Engineer: The target is small ribosomal subunit protein bS6 from Aquifex aeolicus.

Target sequence: MRHYKTLRYYETVFAVKPTLSEEEMKKKFEQVKEFIKQKGGEILYEEDWGMRQLAYPIQKFNNARYFLVQFKTENPQLPNELDFQLKIDEDVIRWLNFQIKESEVKKNAQ

Starting minibinder: GEVSDEETEEQLAEVRADGDPSPESQHSVLRYFRRVPSPRLREELKEILQSLIAKDPEYADIFAAMLAAAQ

Predicted starting complex, target first:
């Protein structure tokens, strides 16, 4: 049985604390995308939702910059590795990773 | 892709009966909201998602942001 031939699709949303500059925010997003690629993921879709008012405070912050990425991978451990990487990143204040269907990937030109 | 009205109505019925506020349930509702073309069903999905968000304060911030971005 081959474990790394199954292709899976994921959606990750993460929030970055508001104290980073615009340049630091963009660099943070690129770092997360590079981590995914280094772990065997292929970025399929991305969005920068900008600064958003939080429904409830997180770590005493009332707003955060939100990013979305969708990716595919044959590495079944990538979601867990990404979860850990986001957990230890001091600039990331909230995140969730979800498996999605291929049909749920947003379509745009890259 | 789009999702059918019939499939969406089945999801709505299931979520209303279960009332599960877990992140997995909320994400499922959000996925239908993104894909259903019917404005009435989109409004019903939005209402139930907002109800679930209120019941799960740990993740309310992220799902509120995801809902806003999907509109």

Analyst: Every structure here is modeled, and every binding outcome is a prediction from those models, not a measurement.

Engineer: What does Phe63Trp do, in the binder's fourth helix?

Analyst: It is predicted to improve binding and is carried forward. Both rings rest against the target's Leu96 and Phe98, so the larger indole may cover that hydrophobic strand surface more fully. Nearby, binder Asp61 gains contact with target Arg94 while binder Ile62 loses it.

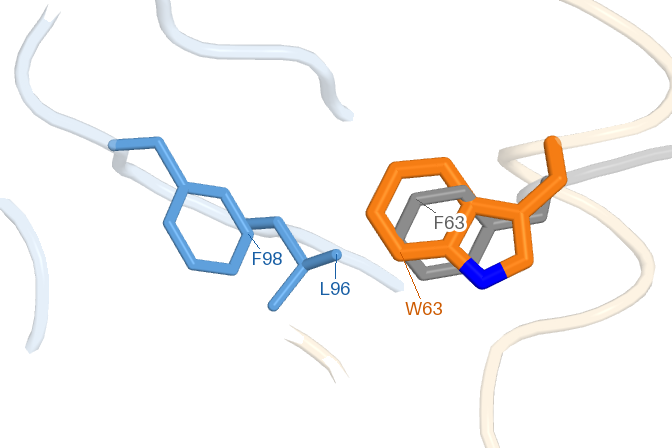
Phe63Trp beside target Leu96 and Phe98, with the old side chain gray, the new one orange and target residues blue. These views use one predicted model apiece and draw its polar contacts as dashes; the text counts only contacts that most of the models share.

Engineer: And Tyr59His, in the loop before that helix?

Analyst: Predicted affinity is far lower, so tyrosine stays. It lies against the target's Arg94 and Leu96, which the smaller, more polar histidine may cover poorly. This mutant cannot be placed reliably on the target, so its contacts are unknown.

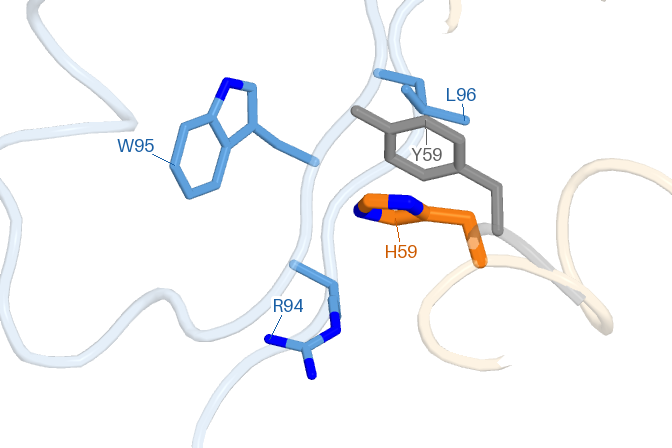
Tyr59His with target Arg94, Trp95 and Leu96.

Engineer: What about Glu7Asp, Arg31His and Ala65Glu together, in the first, second and fourth helices?

Analyst: They come out far behind in the prediction and are dropped. Position 7 has no lasting target contact either way. His31 still touches target Glu104 but lacks arginine's salt bridge. Ala65 sat against target Trp49, Arg52 and Tyr66; glutamate keeps Trp49 and forms a salt bridge with Arg52, but leaves Tyr66. Hydrogen bonds from binder Gly1 to target Ser103 and binder His27 to target Glu11 also disappear. No single change can be blamed.

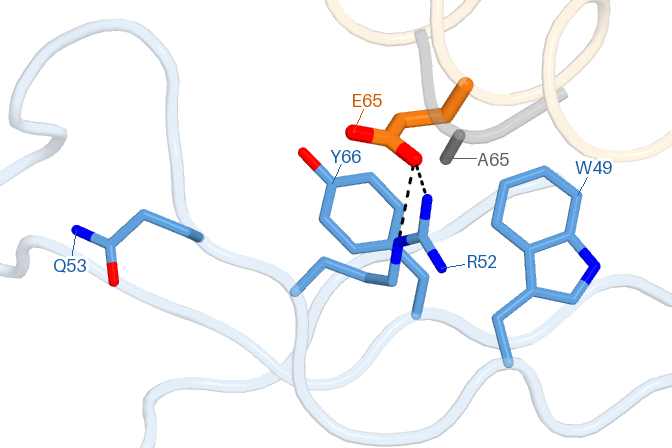
Ala65Glu with target Trp49, Arg52 and Tyr66.

Engineer: How does Ile62Met fare, in the fourth helix?

Analyst: It is predicted to impair binding, so isoleucine remains. Isoleucine touches target Val13 and Leu96, and methionine also reaches Tyr66, Arg94 and Trp95. However, binder Trp63 loses target Phe98, and binder Asp61 loses target Ile58 and Arg94. The longer side chain may gain its reach at its neighbors' expense.

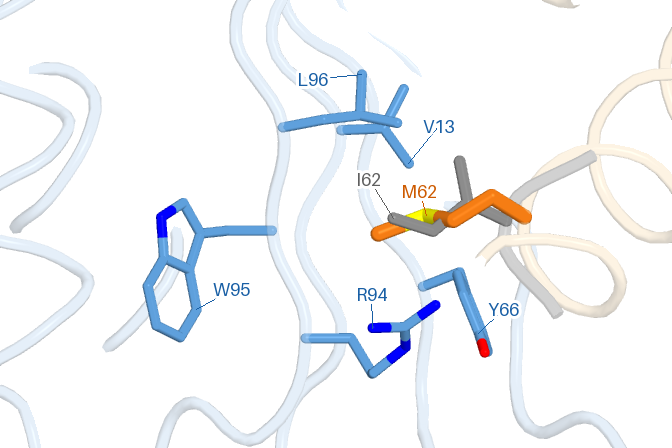
Ile62Met among target Val13, Tyr66, Arg94, Trp95 and Leu96.

Engineer: What happens with Tyr59Phe in the loop?

Analyst: Predicted affinity is about the same, and Tyr59 is retained. Phenylalanine meets the same target residues, Arg94 and Leu96, suggesting that the ring matters more than the hydroxyl.

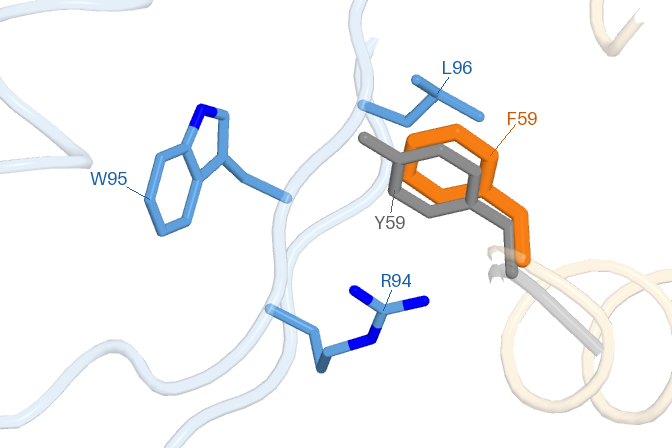
Tyr59Phe beside target Arg94, Trp95 and Leu96.

Engineer: And Pro23Trp, in the second helix?

Analyst: That mutant comes out slightly behind in the prediction and is set aside. Proline only grazes target Phe98, whereas tryptophan leans on Leu96. Meanwhile, binder Glu24 loses target Phe98, and binder Arg34 ends up near the similarly charged target Lys106. Those shifts may offset the added hydrophobic contact.

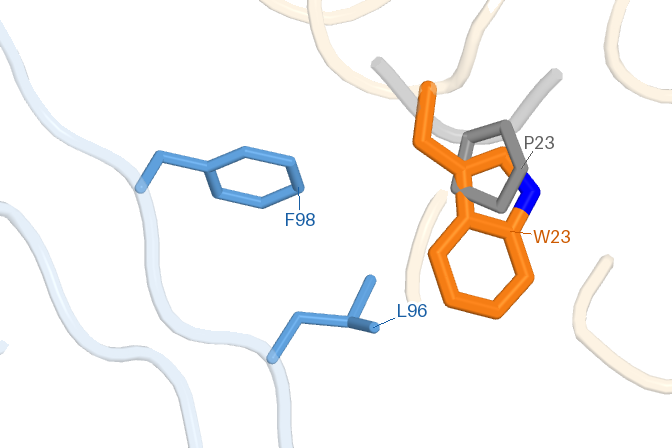
Pro23Trp with target Leu96 and Phe98.

Engineer: Farther along that helix, what does Arg31Leu do?

Analyst: Predicted affinity is higher, and Leu31 joins Trp63 in the best design so far. Leucine gives up the salt bridge to target Glu104 but stays against that residue. Binder Arg34 now touches target Lys106, despite their like charges. An exposed salt bridge often contributes little because water competes for both partners, so a compact nonpolar side chain may serve better here.

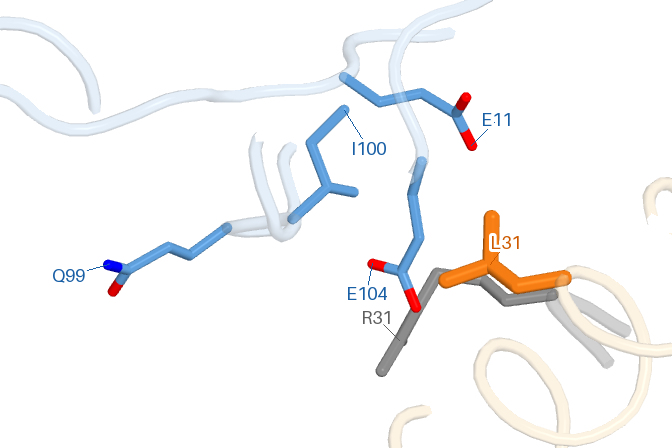
Arg31Leu near target Glu11, Ile100 and Glu104.

Engineer: What about Gly1Gln, at the binder's amino terminus?

Analyst: The prediction is essentially unchanged, so glycine stays. Both residues form a backbone-to-backbone hydrogen bond with target Ser103, which requires no side chain. Glutamine adds contact with that serine, to no evident benefit.

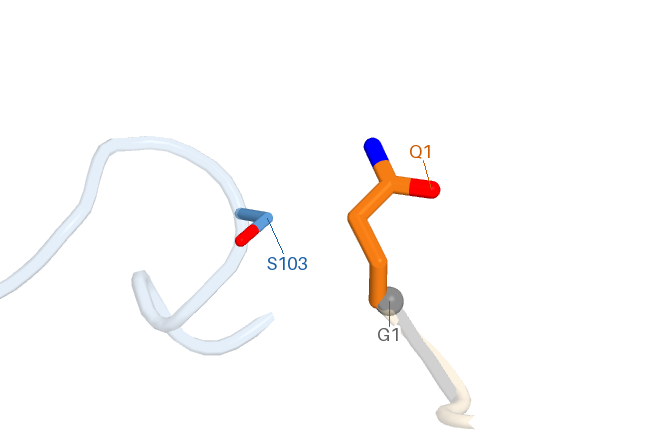
Gly1Gln beside target Ser103.

Engineer: And Ala64Asn, in the fourth helix?

Analyst: It comes out about level in the prediction and is not kept. Alanine's backbone hydrogen-bonds to target Arg52, while asparagine only brushes that residue. That bond therefore seems dispensable, although neighboring contacts shift too.

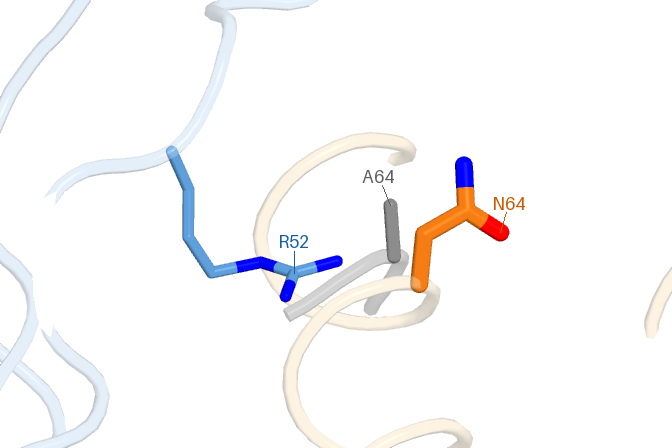
Ala64Asn beside target Arg52.

Engineer: With Leu31 in place, how does Tyr59His fare?

Analyst: It is again predicted to impair binding, and tyrosine stays. This time the contacts can be read: histidine keeps target Leu96 but loses Arg94. Binder Ile62 also loses target Val13, and binder Trp63 loses target Leu96. The six-membered ring may help seat this whole hydrophobic group.

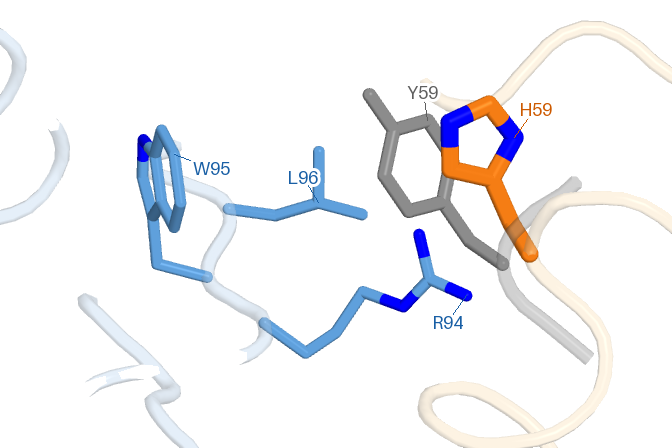
Tyr59His near target Arg94, Trp95 and Leu96.

Engineer: Suppose Tyr59Phe and Ile62Met are combined with Ala68Asp, late in the fourth helix?

Analyst: Predicted affinity hardly moves, and none is carried forward. Phe59 keeps target Leu96 and trades Arg94 for Phe98, while Met62 adds target Tyr66 and Trp95. Asp68 forms a salt bridge with target Arg52, which alanine scarcely reached, but binder Asp61 loses its hydrogen bond to target Tyr66. The other changes may compensate for methionine, though this mutant cannot separate their effects.

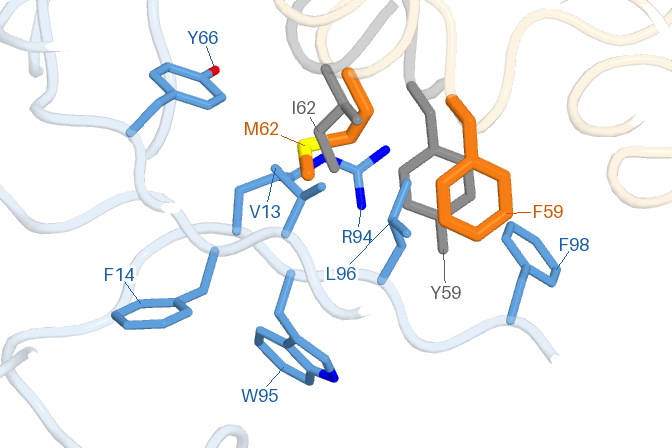
Ile62Met and Tyr59Phe with target Val13, Tyr66, Arg94, Trp95, Leu96 and Phe98.

Engineer: What does Ala65Val do alone, in the same helix?

Analyst: It makes no appreciable difference to predicted binding, so alanine remains. Both side chains nestle against target Trp49, Arg52 and Tyr66. There appears to be room for a small branched group, but no reward for it.

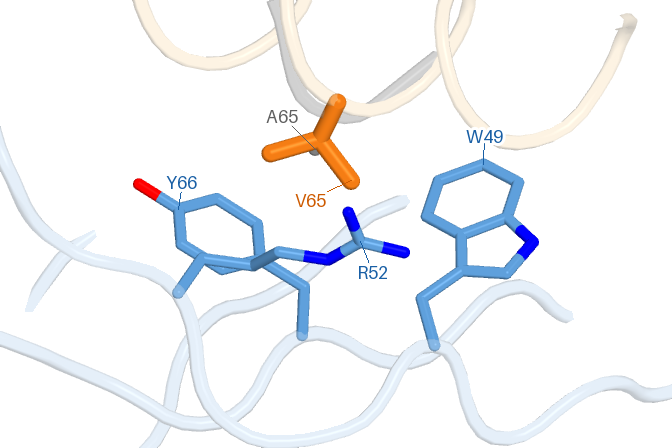
Ala65Val among target Trp49, Arg52 and Tyr66.

Engineer: And Ala65Val together with Tyr59Trp in the loop and His27Thr in the second helix?

Analyst: That combination falls behind in the prediction and is dropped. Thr27 keeps target Phe98 but loses histidine's hydrogen bond to Glu11. Trp59 holds target Arg94 but not Leu96, and Val65 keeps alanine's partners. The salt bridge from binder Arg35 to target Glu104 also goes. Since valine alone was neutral, suspicion falls on position 27, position 59 or both.

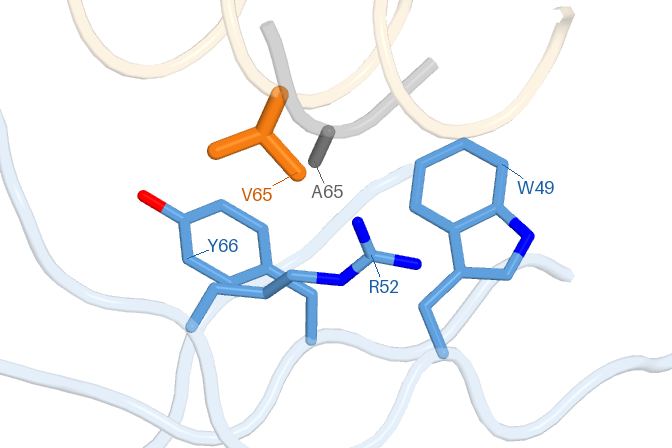
Ala65Val with target Trp49, Arg52 and Tyr66.

Engineer: What about Glu47Ser in the binder's third helix, with Trp63Phe and Ala64Glu in the fourth?

Analyst: This mutant comes out ahead in the prediction, and all three changes enter the best design so far. Binder position 47 makes no stable target contact before or after. Phe63 touches target Leu96 and Phe98 as tryptophan did, and Glu64 only skims target Arg52, without alanine's backbone hydrogen bond. These contacts do not explain the gain. Because tryptophan beat phenylalanine as a single change, the reversal cannot be assumed to help.

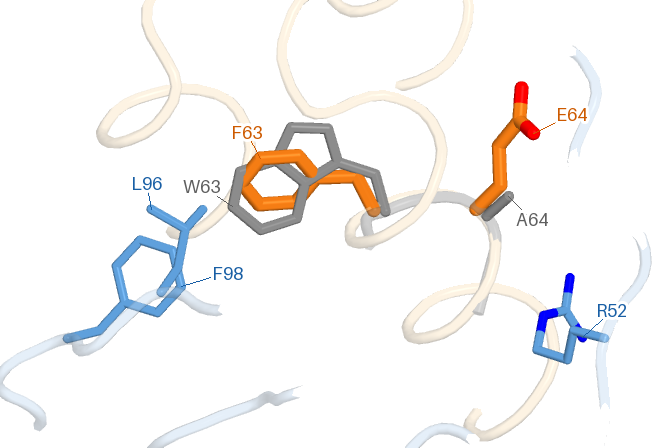
Trp63Phe and Ala64Glu with target Arg52, Leu96 and Phe98.

Engineer: How does His27Val do, in the second helix?

Analyst: Predicted affinity is lower, so histidine stays. Like threonine, valine keeps target Phe98 but loses the hydrogen bond to Glu11. Binder Phe63 also loses its contact with Phe98. Histidine probably suits this spot because one ring offers both a packing surface and a polar nitrogen within reach of the carboxylate.

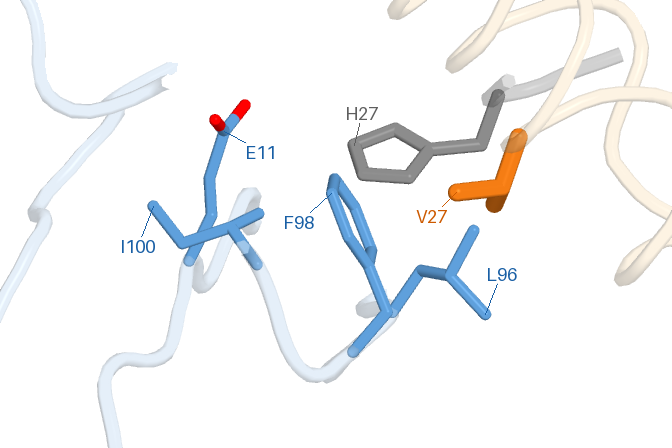
His27Val near target Glu11, Leu96, Phe98 and Ile100.

Engineer: And His27Leu, with Ala65Gln and Met66Phe in the fourth helix?

Analyst: Together they are predicted to impair binding severely, and none is kept. The model gives no trustworthy arrangement of the complex, so only the old contacts are known. Leucine's side chain cannot replace the hydrogen bond to target Glu11. Binder Ala65 and Met66 both lie against target Trp49, with Met66 also on Val13, so bulkier replacements might crowd that surface. Neither explanation is isolated here.

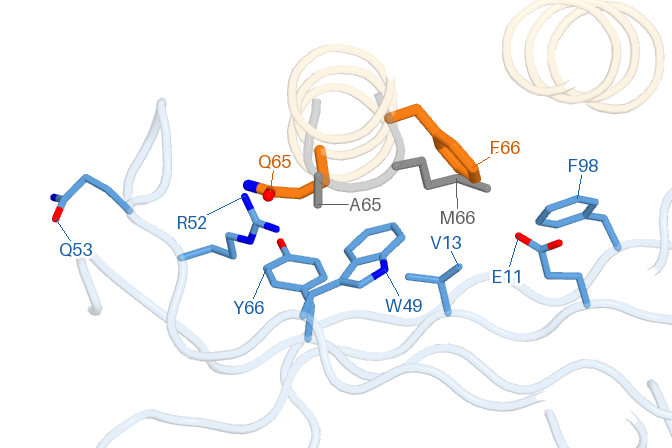
Ala65Gln and Met66Phe with target Val13, Trp49, Arg52 and Tyr66.

Engineer: Which design is best overall?

Analyst: The one carrying Arg31Leu, Glu47Ser and Ala64Glu, with position 63 back at phenylalanine. It comes out far ahead of the start in the prediction, and its interface is modeled with confidence.

Final sequence: GEVSDEETEEQLAEVRADGDPSPESQHSVLLYFRRVPSPRLREELKSILQSLIAKDPEYADIFEAMLAAAQ

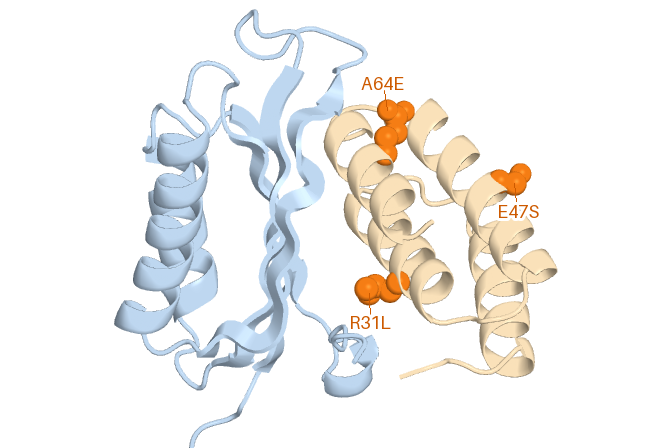
The whole final complex, with the target pale blue, the binder pale orange and side chains that differ from the start as orange spheres.

Engineer: What does this target want from a binder?

Analyst: The predictions favor hydrophobic cover for its strands. Binder Tyr59, Ile62 and Phe63 gather around target Leu96, while binder Ala65, Met66 and Ala69 cover target Trp49. Position 59 suits tyrosine or phenylalanine, 62 prefers isoleucine to methionine when changed alone, 63 takes phenylalanine or tryptophan, and 65 accepts alanine or valine.

On the second helix, they favor histidine at 27, touching target Phe98 while hydrogen-bonding to Glu11, and leucine over arginine at 31, against target Ile100 and Glu104. Binder Arg34, Arg35 and Asp61 form salt bridges with target Glu11, Glu104 and Arg94 respectively, although no mutant changes them directly.

The predictions argue against histidine at 59, losing the hydrogen bond at 27 and, mildly, tryptophan at 23. They also caution against counting on a larger side chain or an extra salt bridge, especially when neighboring residues lose their own contacts.